# Interface mutations in a minibinder against a Chloroflexota SHSP domain

The target is an SHSP domain-containing protein from Chloroflexota.

Target sequence: MQEQAKVQHIPIKMYRTTDRLMIAAPMPGLQPEDITAQIFEDQRLVVKGDLRGMLKDIKELLIDEWSVGGYYREIELPVPVDGVNANVNYGNGVLVIAFPLSAQTQPATLKLHKTGPDRGEHAGTSGHPTQKTN

Starting minibinder: GGYNMGFHFKDGKDFFEYIMIMVDVYFEILGYDEELLEEFVEELEQLDIDNFAEEFTQMDKSQFPEEIVEVLESIVEAYQEQLANQ

Structure prediction before any mutation:
Amino acid sequence: MQEQAKVQHIPIKMYRTTDRLMIAAPMPGLQPEDITAQIFEDQRLVVKGDLRGMLKDIKELLIDEWSVGGYYREIELPVPVDGVNANVNYGNGVLVIAFPLSAQTQPATLKLHKTGPDRGEHAGTSGHPTQKTN
Amino acid sequence: GGYNMGFHFKDGKDFFEYIMIMVDVYFEILGYDEELLEEFVEELEQLDIDNFAEEFTQMDKSQFPEEIVEVLESIVEAYQEQLANQ
Repeated sequence: MQEQAKVQHIPIKMYRTTDRLMIAAPMPGLQPEDITAQIFEDQRLVVKGDLRGMLKDIKELLIDEWSVGGYYREIELPVPVDGVNANVNYGNGVLVIAFPLSAQTQPATLKLHKTGPDRGEHAGTSGHPTQKTN
Repeated sequence: GGYNMGFHFKDGKDFFEYIMIMVDVYFEILGYDEELLEEFVEELEQLDIDNFAEEFTQMDKSQFPEEIVEVLESIVEAYQEQLANQ
């Protein structure tokens, strides 16, 4: 799948809750339709993301630490999950998958449900407006 | 062939539990303070589970991180939209 483009190893956080296996994967710069996640019968999860567009009119590329053609990660899950009833969210550049635990893995292709208003317009903050009056 | 993987919840309690998990995830990912997390959780736990989506939408969320609130509002909105199409 990772044609000629560089494949970047996606760091993940994977953990269990009482009834779910959770996976959080930073994959910034995508639209929901660019993301594919598949859970196979052998408990293998494959996550892919195709990066849109390159910067145009680059005269000199000085530092390029985000030089990926796309995101790709393949992971053997440690427990069986219900892929058919998984819930998937992509927000703030992070893909979050919530798999119900299951007696046997049920394979599925997971498609993002487009969420309404989010296009990441946080009025020039980098995410720390913690205080509020009440 | 399309794939039909929307939100899959048994009932409103199941959805509420998912929201609480997502709150934990996004506070962790975005590096916000545990005290603020606890405050948000306390307010969410006071909402009526049988009417959670509507009460969440009407709740005053101005004291909580905007980027987390926006993700959660998107999830709730998508869930309500899915229910309306069932």

All structures and effects on binding described here are computed, and none has been measured.

## Helices 1 and 4

The mutant L30F/S74D is predicted to boost binding and becomes the baseline. Phe30, in binder helix 1, packs against target Asn92, which leucine only grazed, while Asp74 in helix 4 gives up most of serine's contact with target Thr115. The pose shifts, and binder Tyr26 loses its hydrogen bond to target Asn89 and its packing on Val96. The ring's longer reach may help, but neither mutation is tested alone.

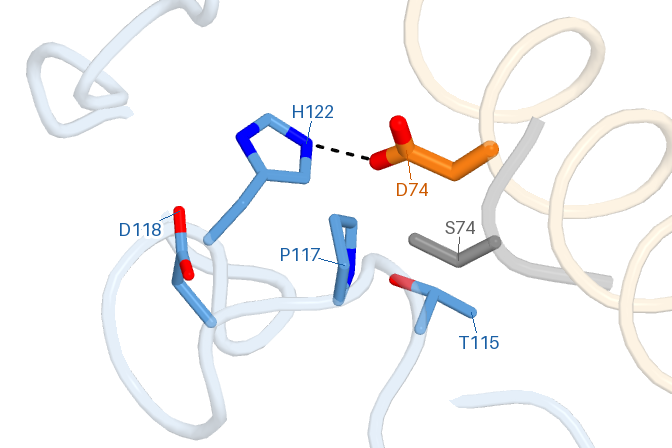
S74D near target Thr115, Pro117, Asp118 and His122, with the old side chain gray, the new one orange and the target's residues blue. Here and below, any dashes link polar atoms that lie close in one sampled model; the text counts only contacts that most of the models share.

Combining E28D, E70W and I75K is predicted to diminish binding sharply, and the mutant cannot be placed reliably on the target. In the baseline, binder Glu28 forms a salt bridge with target Lys13, Ile75 packs on target Asn89, and Glu70 is peripheral. Aspartate may be too short for the bridge, and lysine puts a charge where a hydrophobic side chain sat.

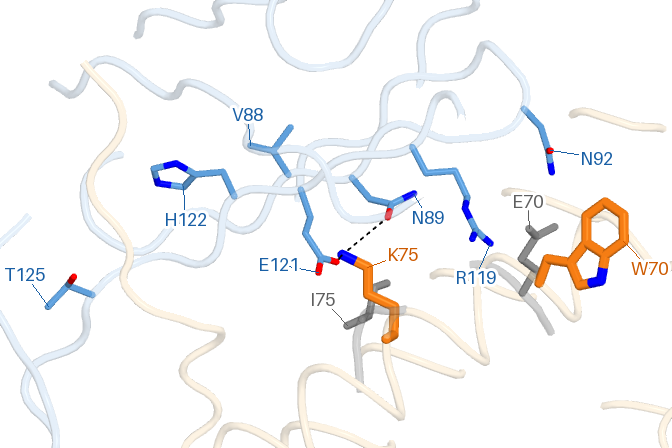
I75K and E70W with target residues including Asn89, Asn92 and Thr125.

A large loss of binding is predicted for D14E/E28R, whose pose is also uncertain. Both mutations alter helix 1 salt bridges, from Asp14 to target Arg20 and from Glu28 to target Lys13. Glu14 keeps its charge but is longer, whereas Arg28 would be expected to repel the lysine.

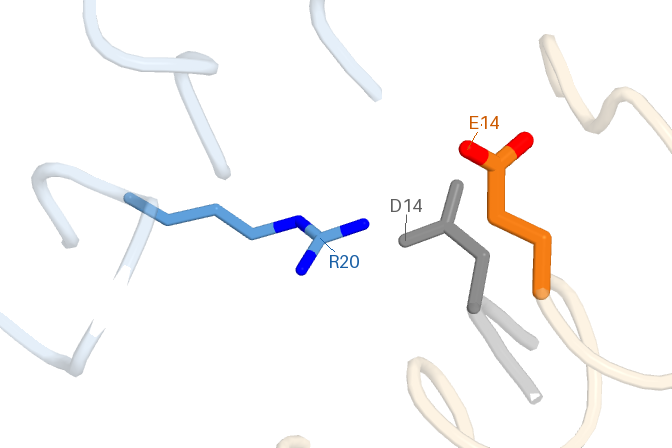
D14E beside target Arg20.

M22R with Y26A is predicted to diminish binding greatly, leaving no dependable model of the complex. Binder Met22 had packed on target Asn89 and Val96, and Tyr26 on target Gly91 and Val94, with a hydrogen bond to the Gly91 backbone. A charge at one position and a mere methyl group at the other probably suit this largely nonpolar patch poorly.

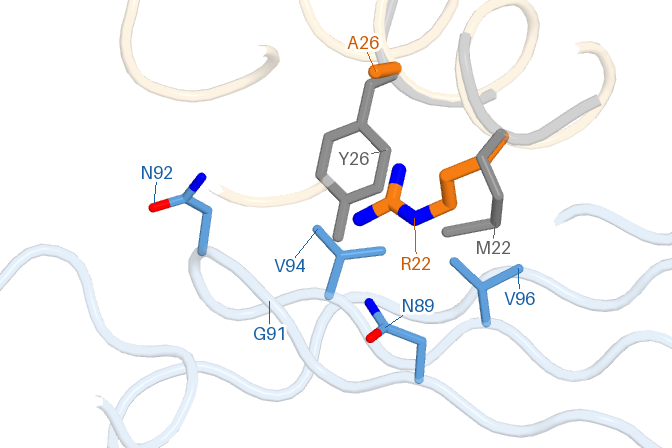
M22R and Y26A, laid onto the baseline pose, near target Asn89, Gly91, Val94 and Val96.

## The N-terminal segment and the helical face

The triple mutant G1M/G2Y/G6L is predicted to diminish binding. Leu6 gains packing on target His113, but Met1 hardly meets the target, and Tyr2 loses glycine's backbone hydrogen bond to target Thr109. As the pose shifts, binder Asn4 also loses hydrogen bonds to target Ala86 and Thr109 and packing on Leu110. The added bulk seems to disturb the backbone pairing.

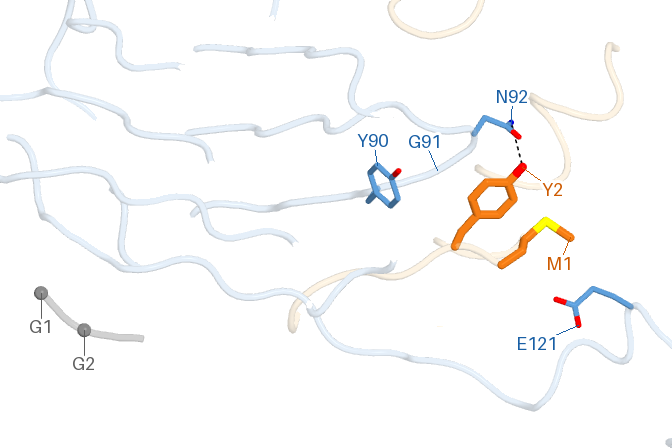
G2Y and G1M near target Tyr90, Gly91, Asn92 and Glu121, with the old binder laid onto the new pose.

G2V together with I68V is predicted to boost binding, and both are carried forward. Val2 keeps the backbone bond to target Thr109 and adds packing on target Val84, while binder Tyr26 gains a hydrogen bond to the backbone of target Val94. Position 68 makes no lasting target contact with either side chain, so the small hydrophobic addition at position 2 is the likelier, though unproven, cause.

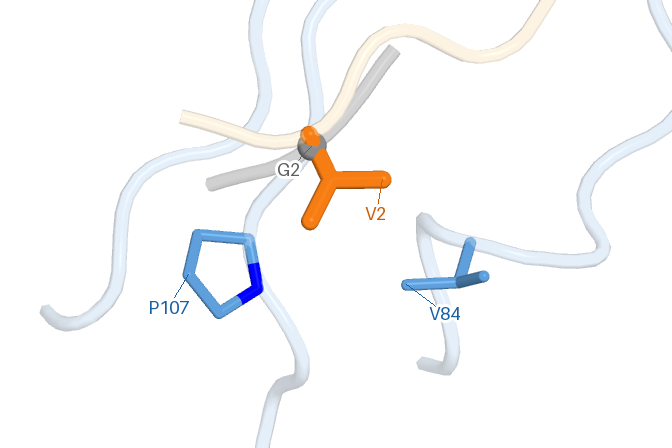
G2V beside target Val84 and Pro107.

For Y18R/V25S/E81T, predicted binding falls steeply and no trustworthy pose emerges. Binder Tyr18 had rested on target Asn87 and Ala98, and Val25 on target Tyr15, while Glu81 lay at the margin. Exchanging a ring for a charge, and valine for a small polar residue, plausibly erodes the packing face of helix 1.

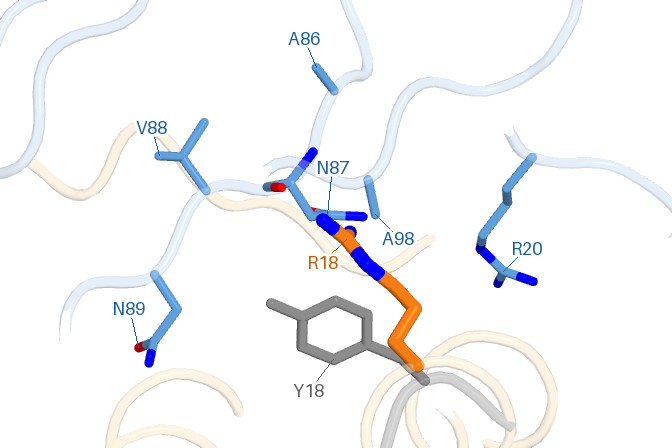
Y18R, laid onto the baseline pose, near target Arg20, Asn87, Asn89 and Ala98.

The pair V2I/E67R is predicted to diminish binding markedly. Ile2 keeps the bond to target Thr109 but packs on target Ala108 instead of Val84, which binder Asn4 now contacts. Arg67 retains the backbone hydrogen bond to target Asn92 and adds packing there. These modest rearrangements do not explain so large a loss.

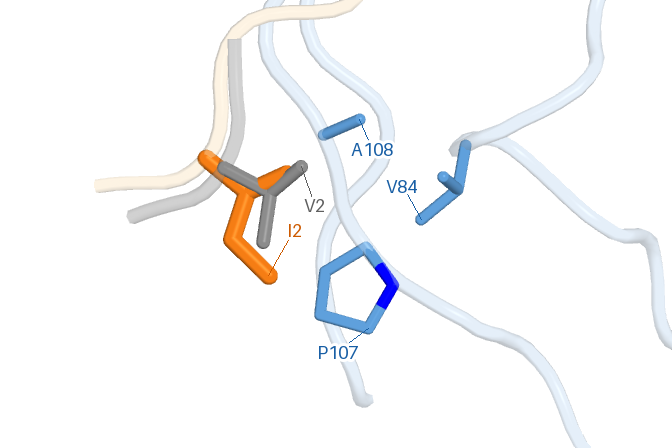
V2I near target Val84, Pro107 and Ala108.

## Around target Lys13, Asn87 and Asn89

With F7M and E28G, the mutant is predicted to bind far more weakly. In the binder's loop, Met7 only brushes target Asn87, where phenylalanine packed. Gly28 loses both the packing and the salt bridge with target Lys13, and glycine may also destabilize the helix. Binder Asn4 gains contact with target Val84, apparently to little avail.

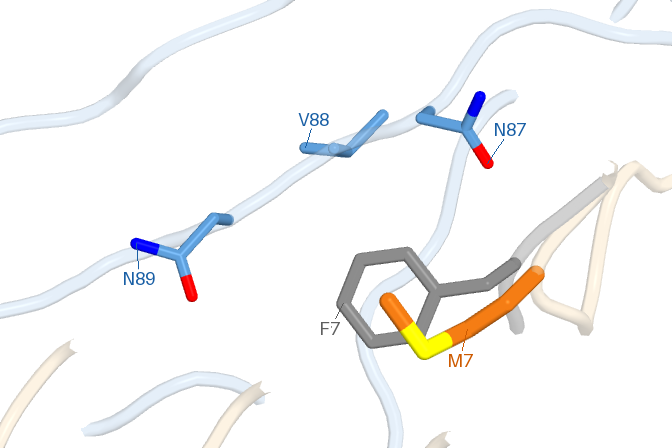
F7M beside target Asn87, Val88 and Asn89.

Y26W/E28Q is likewise predicted to diminish binding severely. Trp26 packs on target Gly91, Asn92 and Val94 but lacks tyrosine's hydrogen bonds to the Gly91 and Val94 backbone, and neutral Gln28 disengages from target Lys13. Binder Met22 and Val71 lose their packing on target Asn89 and Gly91, respectively, although Glu70 gains contact with target Arg119. A larger ring seems a poor exchange for these interactions.

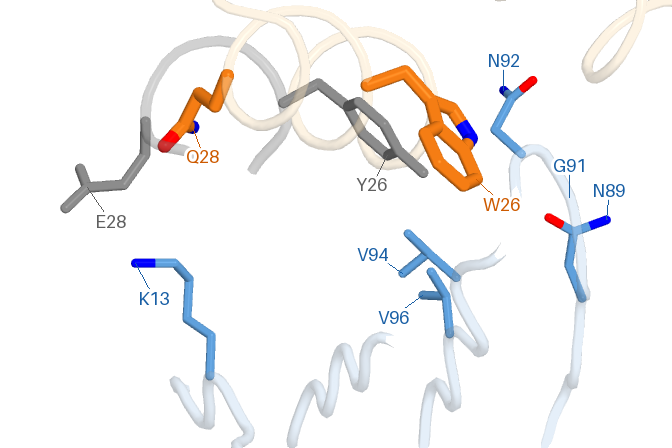
Y26W and E28Q with target residues including Lys13, Gly91, Asn92 and Val94.

Introducing H8R and I75T is predicted to diminish binding substantially. Arg8 preserves histidine's contacts with target Asn85 and Asn87, while Thr75 replaces packing on target Asn89 with a hydrogen bond. Binder Phe30 and Glu67 gain packing, but Asn4 loses a backbone bond to target Lys111. Position 75 may need nonpolar bulk more than a polar bond, though the contacts leave the size of the loss unexplained.

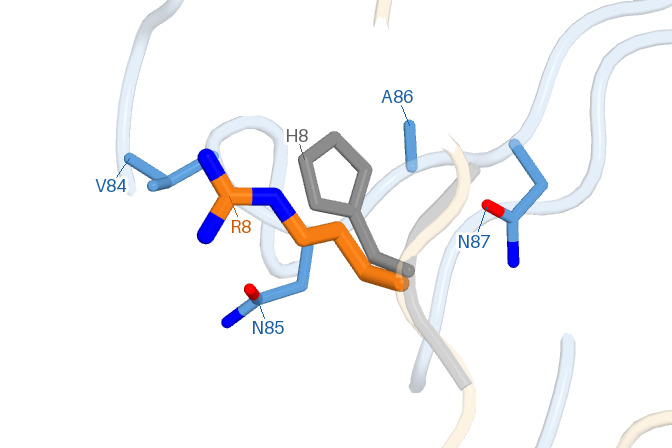
H8R beside target Val84, Asn85, Ala86 and Asn87.

The mutant M5A/I21V/V41L is predicted to boost binding and replaces the baseline. Met5 had packed on target Lys111 and His113; in the shifted pose, the Ala5 backbone bonds to target Asn87 and Val88. Binder Val2 and Tyr3 leave target Thr109, and Tyr3 now packs on target Pro32 and hydrogen-bonds to Asn89 and Tyr90. Val21 keeps isoleucine's contact with target Met22 but trades Thr17 and Arg20 for Tyr15, while position 41 stays off the interface. The smaller alanine may let the binder strand pair with a different target segment, although no mutant isolates it.

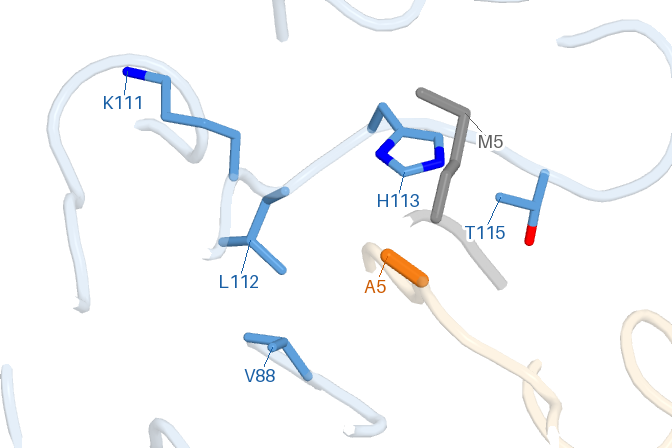
M5A near target Val88, Lys111, Leu112 and His113, with the old binder laid onto the new pose.

## Strand 1 and the length of helix 1

V25I with F30L is predicted to diminish binding. Ile25 keeps contact with target Ala24 but exchanges Tyr15 for Val96, and Leu30 loses the packing that phenylalanine made on target Val94. The backbones of binder Tyr3 and Gly6 also lose hydrogen bonds to target Asn89 and Asn87. As in the first mutant, the design with phenylalanine at position 30 fares better, though again alongside another change.

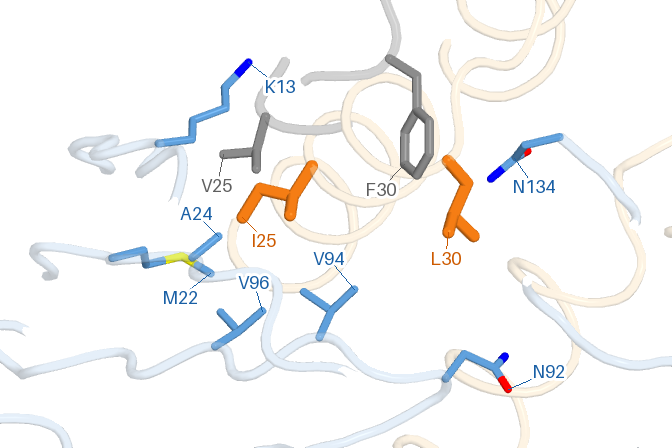
V25I and F30L with target residues including Ala24, Asn92, Val94 and Val96.

Weaker binding is also predicted for N4H/Y26F. His4 keeps the hydrogen bond to target Asn89 and adds packing, whereas Phe26 still packs on target Val94 but has no hydroxyl to bond with the Gly91 backbone. The pose shifts, separating binder Tyr3 from its bond to target Asn89 and Val71 from target Gly91. The missing hydroxyl is a plausible contributor.

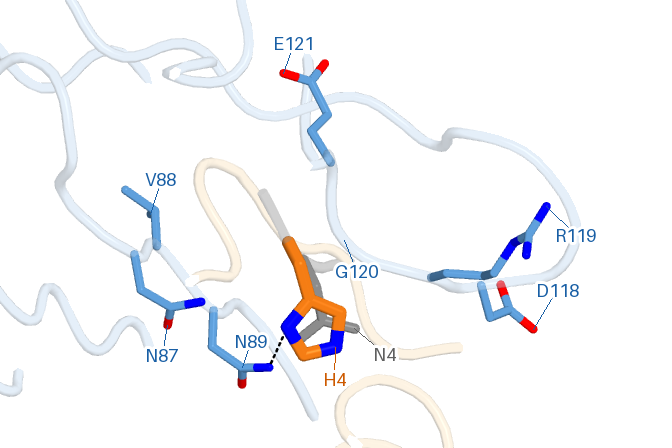
N4H with target residues including Asn87, Val88 and Asn89.

E17M and E81R together are predicted to diminish binding strongly. Binder Glu17 had packed on target Thr17 and hydrogen-bonded to both the side chain and backbone of Thr18. Methionine lacks the carboxylate for these bonds and scarcely reaches Thr17. Position 81 has no persistent target contact before or after, which points toward position 17, although the charge reversal could act indirectly.

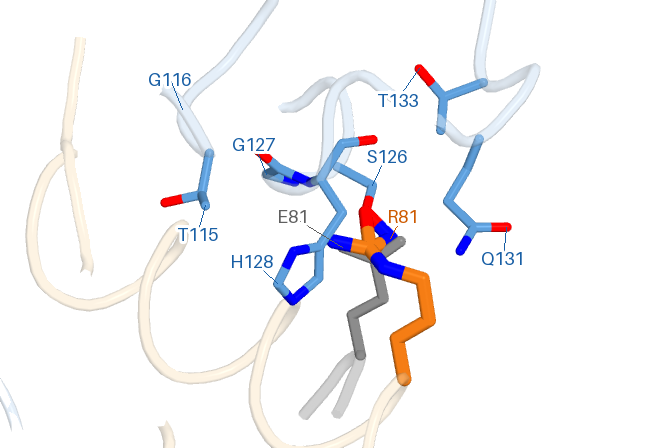
E81R with target residues including Thr115, Gly116 and His128.

The mutant N4I/V25I carries a large predicted loss of binding. Ile4 packs on target Asn89 and makes a backbone bond to target His113, but gives up asparagine's hydrogen bond to Asn89. Ile25 keeps valine's contacts with target Tyr15 and Ala24. Binder Tyr3 and Asp24 lose hydrogen bonds to target Asn89 and Tyr15, respectively, suggesting that extra hydrocarbon here disturbs neighboring polar contacts.

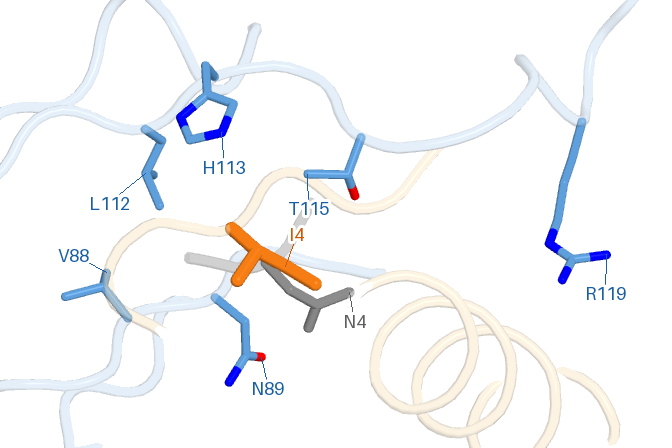
N4I with target residues including Val88, Asn89 and His113.

## What the target wants from a binder

The best design carries G2V, M5A, I21V, L30F, V41L, I68V and S74D. Its interface is modelled with confidence, and it is predicted to bind far better than the starting design.

Final sequence: GVYNAGFHFKDGKDFFEYIMVMVDVYFEIFGYDEELLEEFLEELEQLDIDNFAEEFTQMDKSQFPEEVVEVLEDIVEAYQEQLANQ

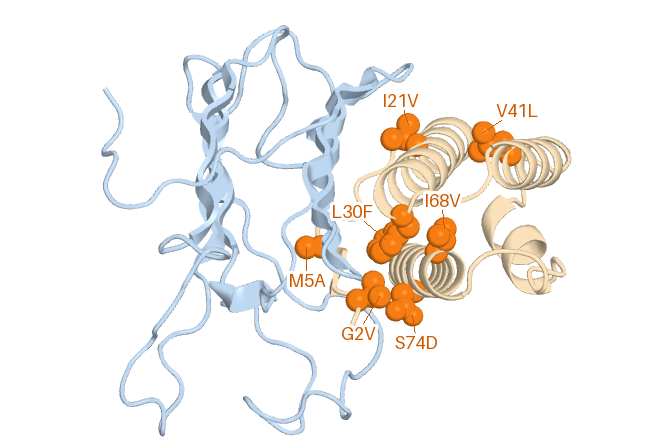
The final complex, with the target pale blue, the binder pale orange and side chains that differ from the start as orange spheres.

Because mutations always came in groups, preferences at single positions are inferences. The predictions favor a binder strand whose backbone, at Tyr3, Ala5 and Gly6, bonds to target residues Asn87 to Tyr90, with small side chains at positions 5 and 6 and Asn4 bonding to target Asn89.

They also favor a hydrophobic and aromatic face on helix 1. Binder Tyr18, Val21, Met22, Val25, Ile29 and Phe30 cover target Tyr15, Met22, Ala24, Pro26, Val94, Val96 and Ala98, while Tyr26 supplies both a ring and a hydroxyl for the target Gly91 backbone. Acidic residues border this face: binder Asp14 meets target Arg20, Glu17 meets Thr18, and Asp24 and Glu28 meet Lys13. From helix 4, nonpolar Val71 and Ile75 rest on target Gly91 and Asn89.

The predictions argue against replacing Glu28 or Tyr26, even with close relatives, and against removing the carboxylate at position 17. They also disfavor charged or polar residues at positions 18, 22, 25 and 75, and larger side chains at positions 4 and 25. Added packing is generally not predicted to repay the hydrogen bonds it displaces.